Substitutions in a minibinder against a Sel1 repeat-containing protein

The target was a Sel1 repeat-containing protein from Pseudomonadota.

Target sequence: MSPNERQHLLETAQAEIDSGSCKAAEKILRPLVAEKWPEALFLYASFSIAGTETEEGFERRHLALVTEAAQLGHPPALYLLGVYYDVGDCVVKDQSVASAWFKKAAEAGYARAMLSHGLDLFHGSNRIVKNREAGLDFIRQACEEGVVDAQNALEHLKT

Starting binder: EDIKEQFEEIVEKYEELMEAVEELSESGNKSLLSDAEELLRELKKLIERYYKLMENADEDEDEDEAKQMFFSLRREIVVEMKVIERLIDVFK

This is the structural model for those sequences.
């Protein structure tokens, strides 16, 4: 399967999810999930088919799939795990663990995580050793990736 | 139940973020304040969708389907709140 074919299937599956056609989305995603494509794991984590699992079962599957996608380097999954550990959603709150996931997400190119990790470095937050220059470098990368508020943030912090 | 408790927590956190953004008005950075206020408006829309879903939960709906919609929407709200928190951190 070519990367273009895979991307088309992922876009089709997302459209089916958006329209409420979760059975169709699962059918499209099934072979991609079996091959462990992290984008497909992450999409499959976002919905459940009514009557096939309990709420608790869905939550466990969601966390497992997001974690697997993150371990495979999927930037949105890395960021989402960071948020979960930061607030204690689905997991026991641990801001040191959250900071580690945000760092991985930023290094993997997730633009919102570049701003988050950059601020942690700038301030020395979440048990990260303060490094203002490295922090500003990440915030600049967030600007280059089009994070709307990163430019104003960068200008504020330089003053 | 659990959904009502979640909503109350969400509203509480939203109010905390509102207060933090209001304190930023003294910073003199109008562009950053405008960014924060826009993000708060988007978060409010998500919270309003959560509330409407909660109001309709007892009206002949599939309970499992409703719980799925709450799960997805709660995830969007949590992510958006984190985005706003990080923007507020710029002023530290």
């Amino acid at each position: 399967m070519s990367p273009n074919e895979r991307q088309h299937l992922l876009e089709t599956a997302q459209a089916e999810i958006d329209s409420g056609s979760c059975k169709a989305a699962e059918k499209i995603l099934r072979p991609l999930v079996a091959e462990k494509w992290p984008e497909a794991l992450f999409l499959y984590a976002s919905f459940s088919i009514a009557g096939t699992e309990t709420e608790e079962g869905f939550e466990r599957r969601h966390l497992a799939l997001v974690t697997e996608a993150a371990q495979l380097g999927h930037p949105p999954a890395l960021y989402l795990l960071g948020v979960y550990y930061d607030v204690g959603d689905c997991v026991v709150k641990d801001q040191s663990v959250a900071s580690a996931w945000f760092k991985k997400a930023a290094e993997a190119g997730y633009a919102r995580a570049m701003l988050s990790h950059g601020l942690d470095l700038f301030h020395g937050s979440n048990r990260i050793v303060k490094n203002r220059e490295a922090g500003l470098d990440f915030i600049r990368q967030a600007c280059e990736e089009g994070v709307v508020d990163a430019q104003n943030a960068l200008e504020h912090l330089k003053t | 139940e659990d959904i009502k408790e979640q909503f109350e927590e969400i509203v509480e956190k939203y109010e905390e973020l509102m207060e933090a953004v209001e304190e930023l008005s003294e910073s003199g950075n109008k562009s950053l304040l405008s960014d924060a206020e826009e993000l708060l408006r988007e978060l409010k829309k998500l919270i309003e969708r959560y509330y409407k879903l909660m109001e309709n939960a007892d009206e002949d709906e599939d309970e499992d389907e409703a719980k799925q919609m709450f799960f997805s929407l709660r995830r969007e709200i949590v992510v958006e709140m984190k985005v706003i928190e990080r923007l507020i951190d710029v002023f530290k």

All structures and effects on binding described here were computed, and none was measured in a laboratory.

The first mutant had tyrosine in place of Phe71, a residue in the binder's third helix that rested against the target's Phe58 and His62. It was predicted to bind worse, and the starting design remained the baseline. The mutant could not be placed reliably on the target, so any explanation is tentative, but the added hydroxyl may have been hard to accommodate beside those rings.

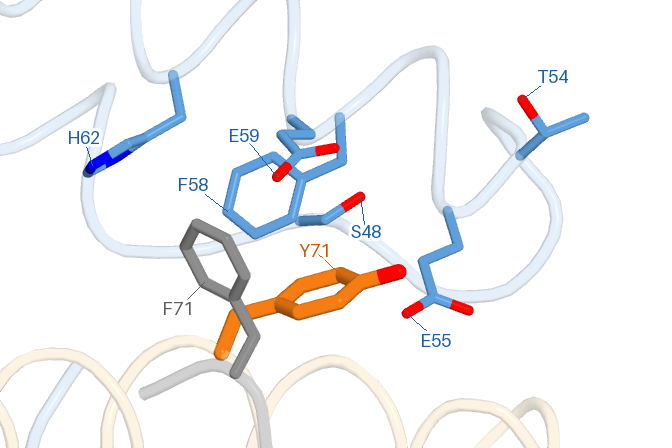
Tyrosine in place of Phe71 near the target's Glu55, Phe58, Glu59 and His62, with the old side chain gray, the new one orange and target residues blue. Only one of the repeated predictions is pictured each time, with dashes for its possible hydrogen bonds; the text counts only contacts that most of the models share.

Next came leucine in place of Val78 and isoleucine in place of Val79, both in the same helix. Val78 had grazed the target's Val83, Val87 and Asp89, and Val79 its Tyr79 and Leu80. Computed binding went down, and the pair was dropped. Leu78 met the target's Asp89 and Ile79 pressed against its Tyr79 and Leu80, but binder residues 29 and 32 lost hold of the target's His156. The extra bulk may have disturbed the fit farther away.

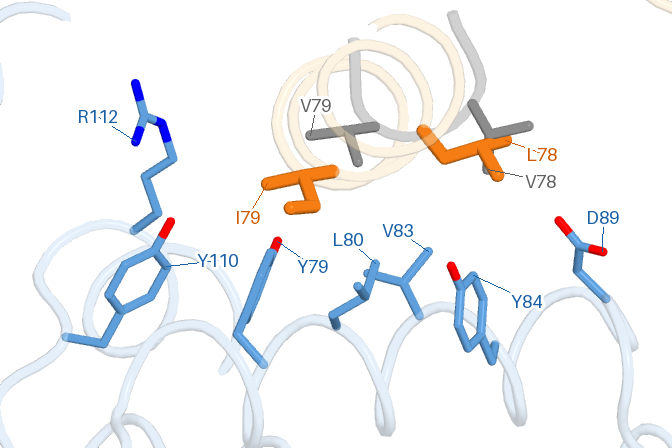
Leucine in place of Val78 and isoleucine in place of Val79, with the target's Tyr79, Leu80, Val83, Tyr84 and Asp89.

The third mutant carried serine in place of Lys82 and asparagine in place of Asp89. Lys82 had lain against the target's Val83 and formed a salt bridge with its Asp86, while the binder's Asp89 made a backbone hydrogen bond to the target's His123. The combination was predicted to be advantageous and became the baseline. Ser82 kept both partners, now hydrogen bonding to Asp86, and Asn89 only brushed His123. The binder's Val78 also settled against the target's Tyr84. A smaller residue at 82 may have let the helix seat better, although neither substitution was tried alone.

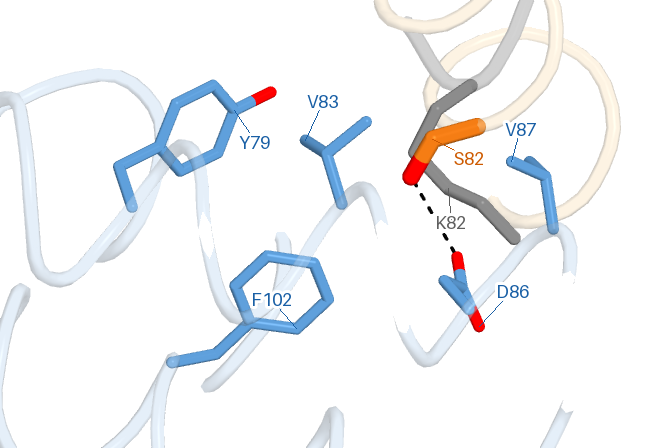
Serine in place of Lys82, with the target's Val83, Asp86, Val87 and Phe102.

Phenylalanine was then put in place of Arg74, which formed salt bridges with the target's Glu59 and Asp89. This was predicted to be tolerated, with no advantage, so arginine stayed. The ring leaned on the target's Asp89, and the binder's Val83 gained contact with the target's Asp149. Those salt bridges were apparently replaceable, perhaps because exposed charges are already well satisfied by water.

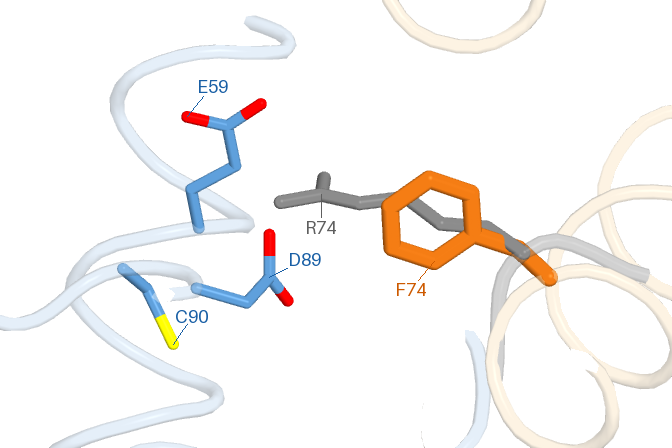
Phenylalanine in place of Arg74, with the target's Glu59, Asp89 and Cys90.

Another mutant combined valine in place of Gln68 with threonine in place of Ser82. Gln68 had hydrogen bonded to the backbone of the target's Ser46, and Ser82 to its Asp86. Computed binding was about level, and neither substitution was kept. The binder shifted, with Val68 reaching the target's Phe58 and Thr82 touching its Val83 without the bond to Asp86. New nonpolar contact may have offset the lost hydrogen bonds.

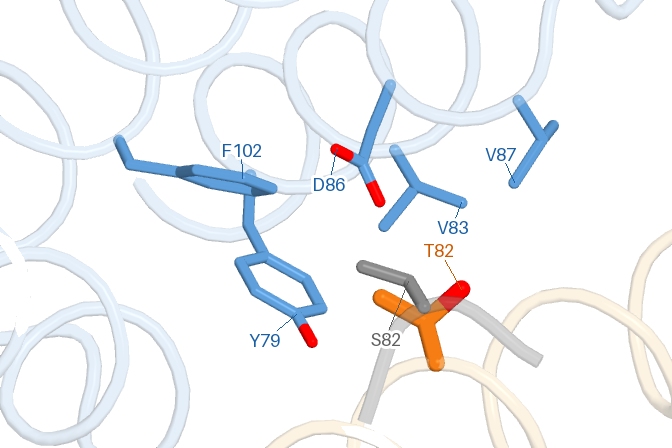
Threonine in place of Ser82, with the target's Val83, Asp86, Val87 and Phe102.

Glutamine in place of Asp64 was paired with isoleucine in place of Val90. Asp64 had hydrogen bonded to the backbone of the target's Ala50, while Val90 sat among its Leu119, His156 and Leu157. The mutant ranked alongside the baseline and was set aside. Gln64 added a backbone bond to the target's Ser48, and Ile90 traded Leu157 for Ala153. Both substitutions were conservative enough that they probably did much the same jobs as before.

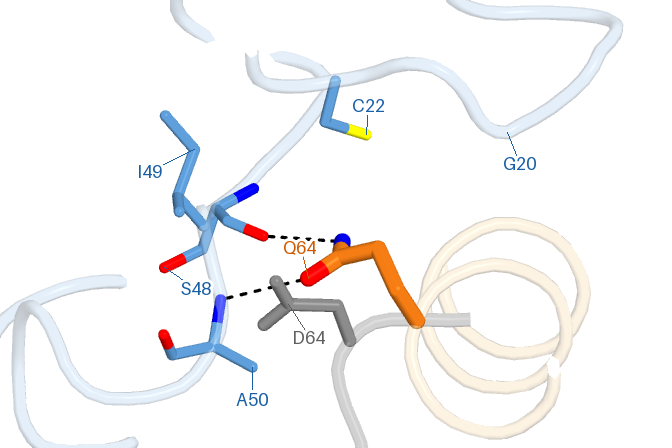
Glutamine in place of Asp64, with the target's Ser48, Ile49 and Ala50.

The following mutant had methionine in place of Phe71 and lysine in place of Arg86. In the baseline, Phe71 touched the target's Ser46, Phe58 and His62. Arg86 formed salt bridges with the target's Asp86 and Asp120, hydrogen bonded to its Ser99 and lay against its Phe102. This design was expected to be a weaker binder and was discarded. Met71 retained only Phe58, while Lys86 kept Asp120 and Phe102 and met Ser116 but lost Asp86 and Ser99. Lysine cannot bridge partners as broadly as arginine's guanidinium group, though the loss of the aromatic ring could equally have been responsible.

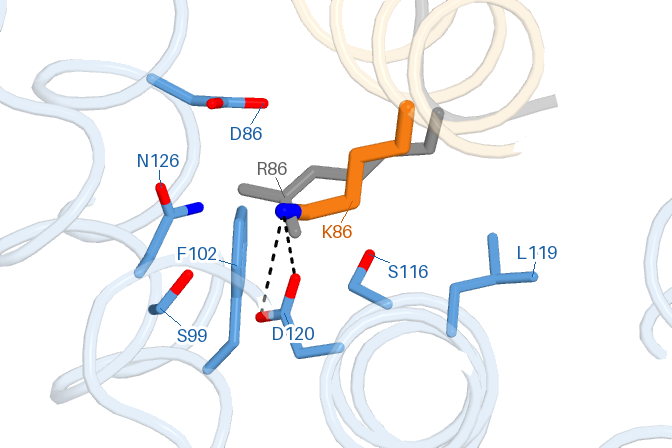
Lysine in place of Arg86, with the target's Asp86, Ser99, Phe102, Ser116 and Asp120.

In the second helix, histidine was tried in place of Asp35, which sat close to the like charge of the target's Asp149. Computed binding hardly moved, and aspartate was retained. His35 made only slight contact with Asp149, suggesting that the repulsion had cost little.

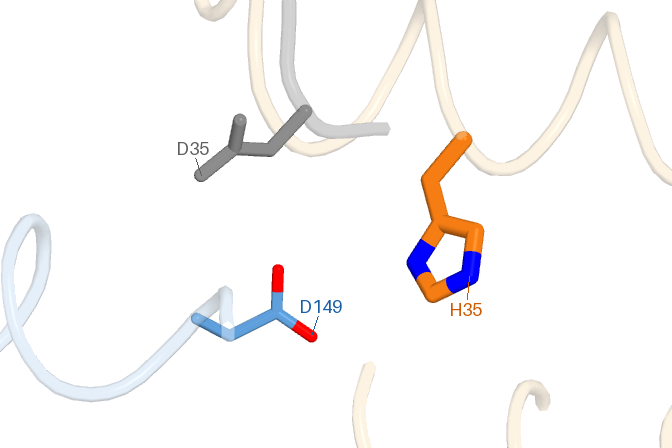
Histidine in place of Asp35 beside the target's Asp149, with the old binder laid onto the new pose.

Next were glutamine in place of Leu32, which skimmed the target's Asn152, and phenylalanine in place of Val90, the neighbor of its Leu119, His156 and Leu157. The pair was predicted to be tolerated, leaving the baseline unchanged. Gln32 met Asn152 more fully. Phe90 spread across the target's Leu119, Phe122, His123, Ala153 and Leu157, and its backbone bonded to His123. This patch seemed to accept hydrophobic side chains of several sizes without rewarding the larger ones.

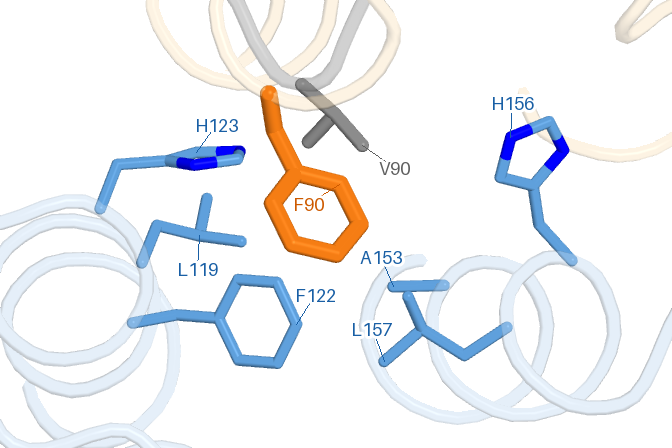
Phenylalanine in place of Val90, with the target's Leu119, Phe122, His123, Ala153, His156 and Leu157.

Tyrosine was then tested in place of Ser82, which touched the target's Val83 and hydrogen bonded to its Asp86. The mutant ranked lower, so serine stayed. Tyr82 preserved those interactions and added the target's Val87 and Phe102, but the binder moved. Its Phe71 lost the target's Ser46 and His62, and its Asp64 lost the bond to Ala50. The large ring probably gained local contact at the expense of the overall fit.

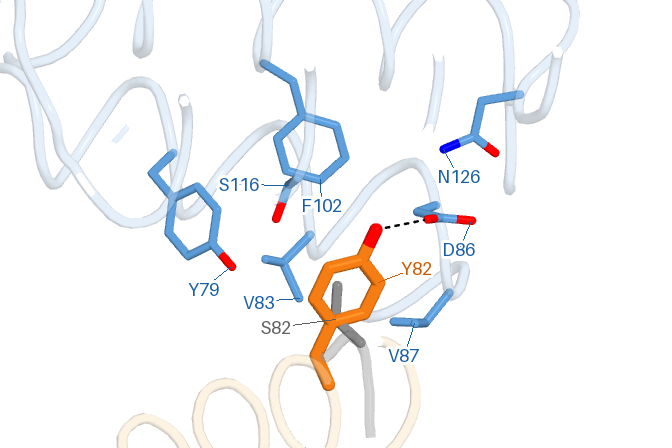
Tyrosine in place of Ser82, with the target's Val83, Asp86, Val87 and Phe102.

Another single substitution put tyrosine in place of Arg75, which lay along the target's Leu80. It was predicted to be severely damaging and was rejected. Tyr75 contacted the target's His62 instead, and the binder changed position, pulling its Asp64 away from the target's Ala50. A rigid ring may not have fitted where arginine's flexible chain could.

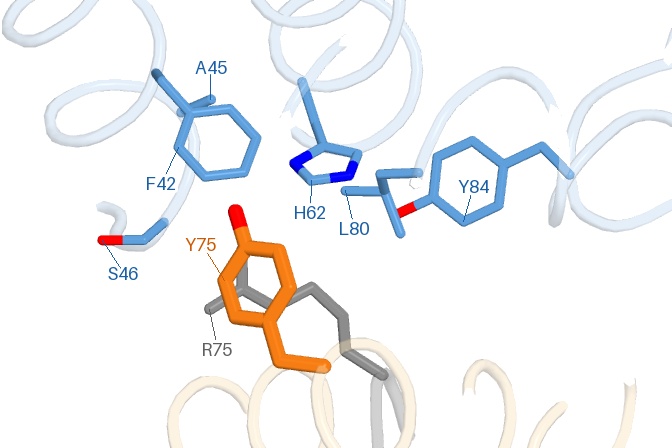
Tyrosine in place of Arg75, with the target's Ser46, His62, Leu80 and Tyr84.

Asparagine in place of Ser82 came together with leucine in place of Asn89. The serine had contacted the target's Val83 and Asp86, and the asparagine had lightly touched its His123. This mutant was predicted to bind worse and was not carried forward. Asn82 still bonded to Asp86 and Leu89 still only grazed His123, yet the binder shifted and again lost the target's Ala50. Added size at 82 may have contributed, but the two effects could not be separated.

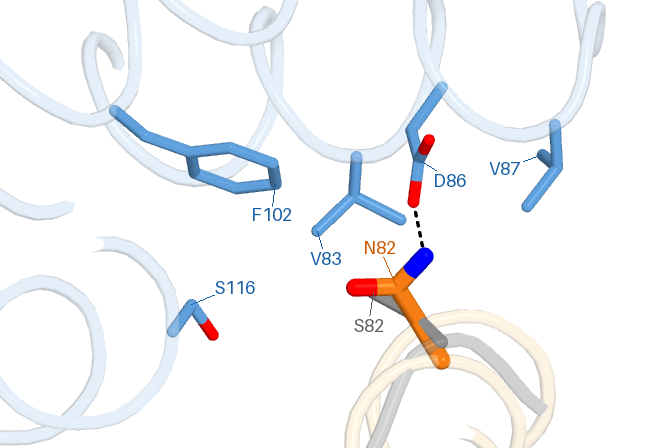
Asparagine in place of Ser82, with the target's Val83, Asp86, Val87 and Phe102.

Serine in place of Asp2, in the first helix, was combined with aspartate in place of Asn29, in a loop. Asp2 had brushed the target's Glu56, and Asn29 had no lasting contact in the baseline. The ranking was essentially unchanged, and both were left out. Neither new residue engaged the target consistently, which probably explains the lack of effect.

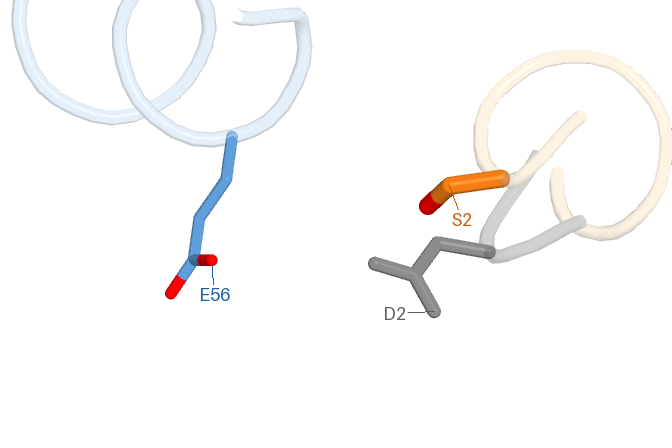
Serine in place of Asp2, with the target's Glu56.

Valine was then put in place of Arg86, whose partners were the target's Asp86, Ser99, Phe102 and Asp120. Computed binding went down, so arginine was kept. Val86 touched the target's Leu115 and Leu119, but the polar network disappeared and the binder shifted. As the only substitution here, it gave more direct evidence that this acidic site suited a long, positively charged side chain.

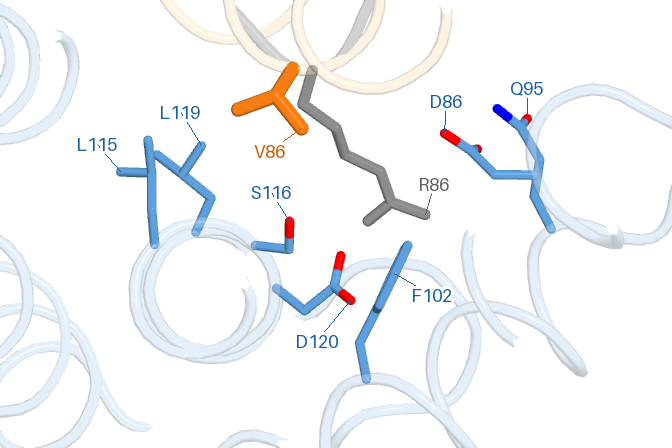
Valine in place of Arg86, with the target's Asp86, Phe102, Leu115, Leu119 and Asp120.

In the first helix, tyrosine was tried in place of Ile10, which had no regular contact with the target. The mutant was expected to be a stronger binder and became the baseline. Tyr10 stayed clear of the target too, but the binder's Leu32, Asp35 and Val83 gained contact with the target's Ala153, Asp149 and Arg112, respectively. An adjustment within the helical bundle is possible, though the contacts did not establish a cause.

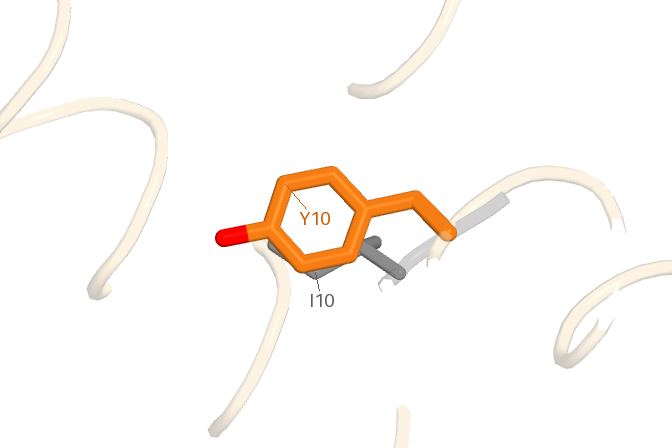
Tyrosine in place of Ile10, with no target residue close enough to be drawn.

That design, carrying Tyr10, Ser82 and Asn89, was the best overall. It was predicted to bind far better than the start, with a confidently modelled interface.

Final binder: EDIKEQFEEYVEKYEELMEAVEELSESGNKSLLSDAEELLRELKKLIERYYKLMENADEDEDEDEAKQMFFSLRREIVVEMSVIERLINVFK

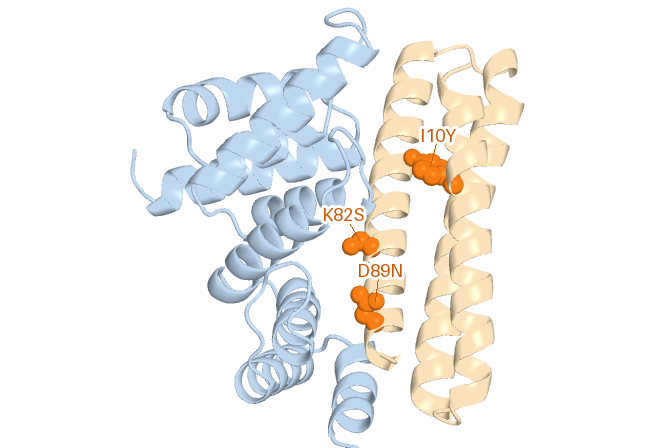
The final complex, with the target pale blue, the binder pale orange and side chains that differ from the start as orange spheres.

The predictions favored a binder whose third helix carried most of the interface. They favored phenylalanine at 71 against the target's Phe58 and His62, arginine at 75 along its Leu80, and arginine at 86 between its Asp86 and Asp120. A small residue such as serine suited 82, in company with asparagine at 89, and the valines at 78 and 79 did better than a bulkier pair. Position 90 accepted various hydrophobic residues near the target's Leu119, positions 35 and 74 were permissive, and tyrosine at 10 seemed to help indirectly. The computed results argued against tyrosine at 71, 75 or 82, against giving up Arg86, and against adding local contact that displaced the rest of the binder.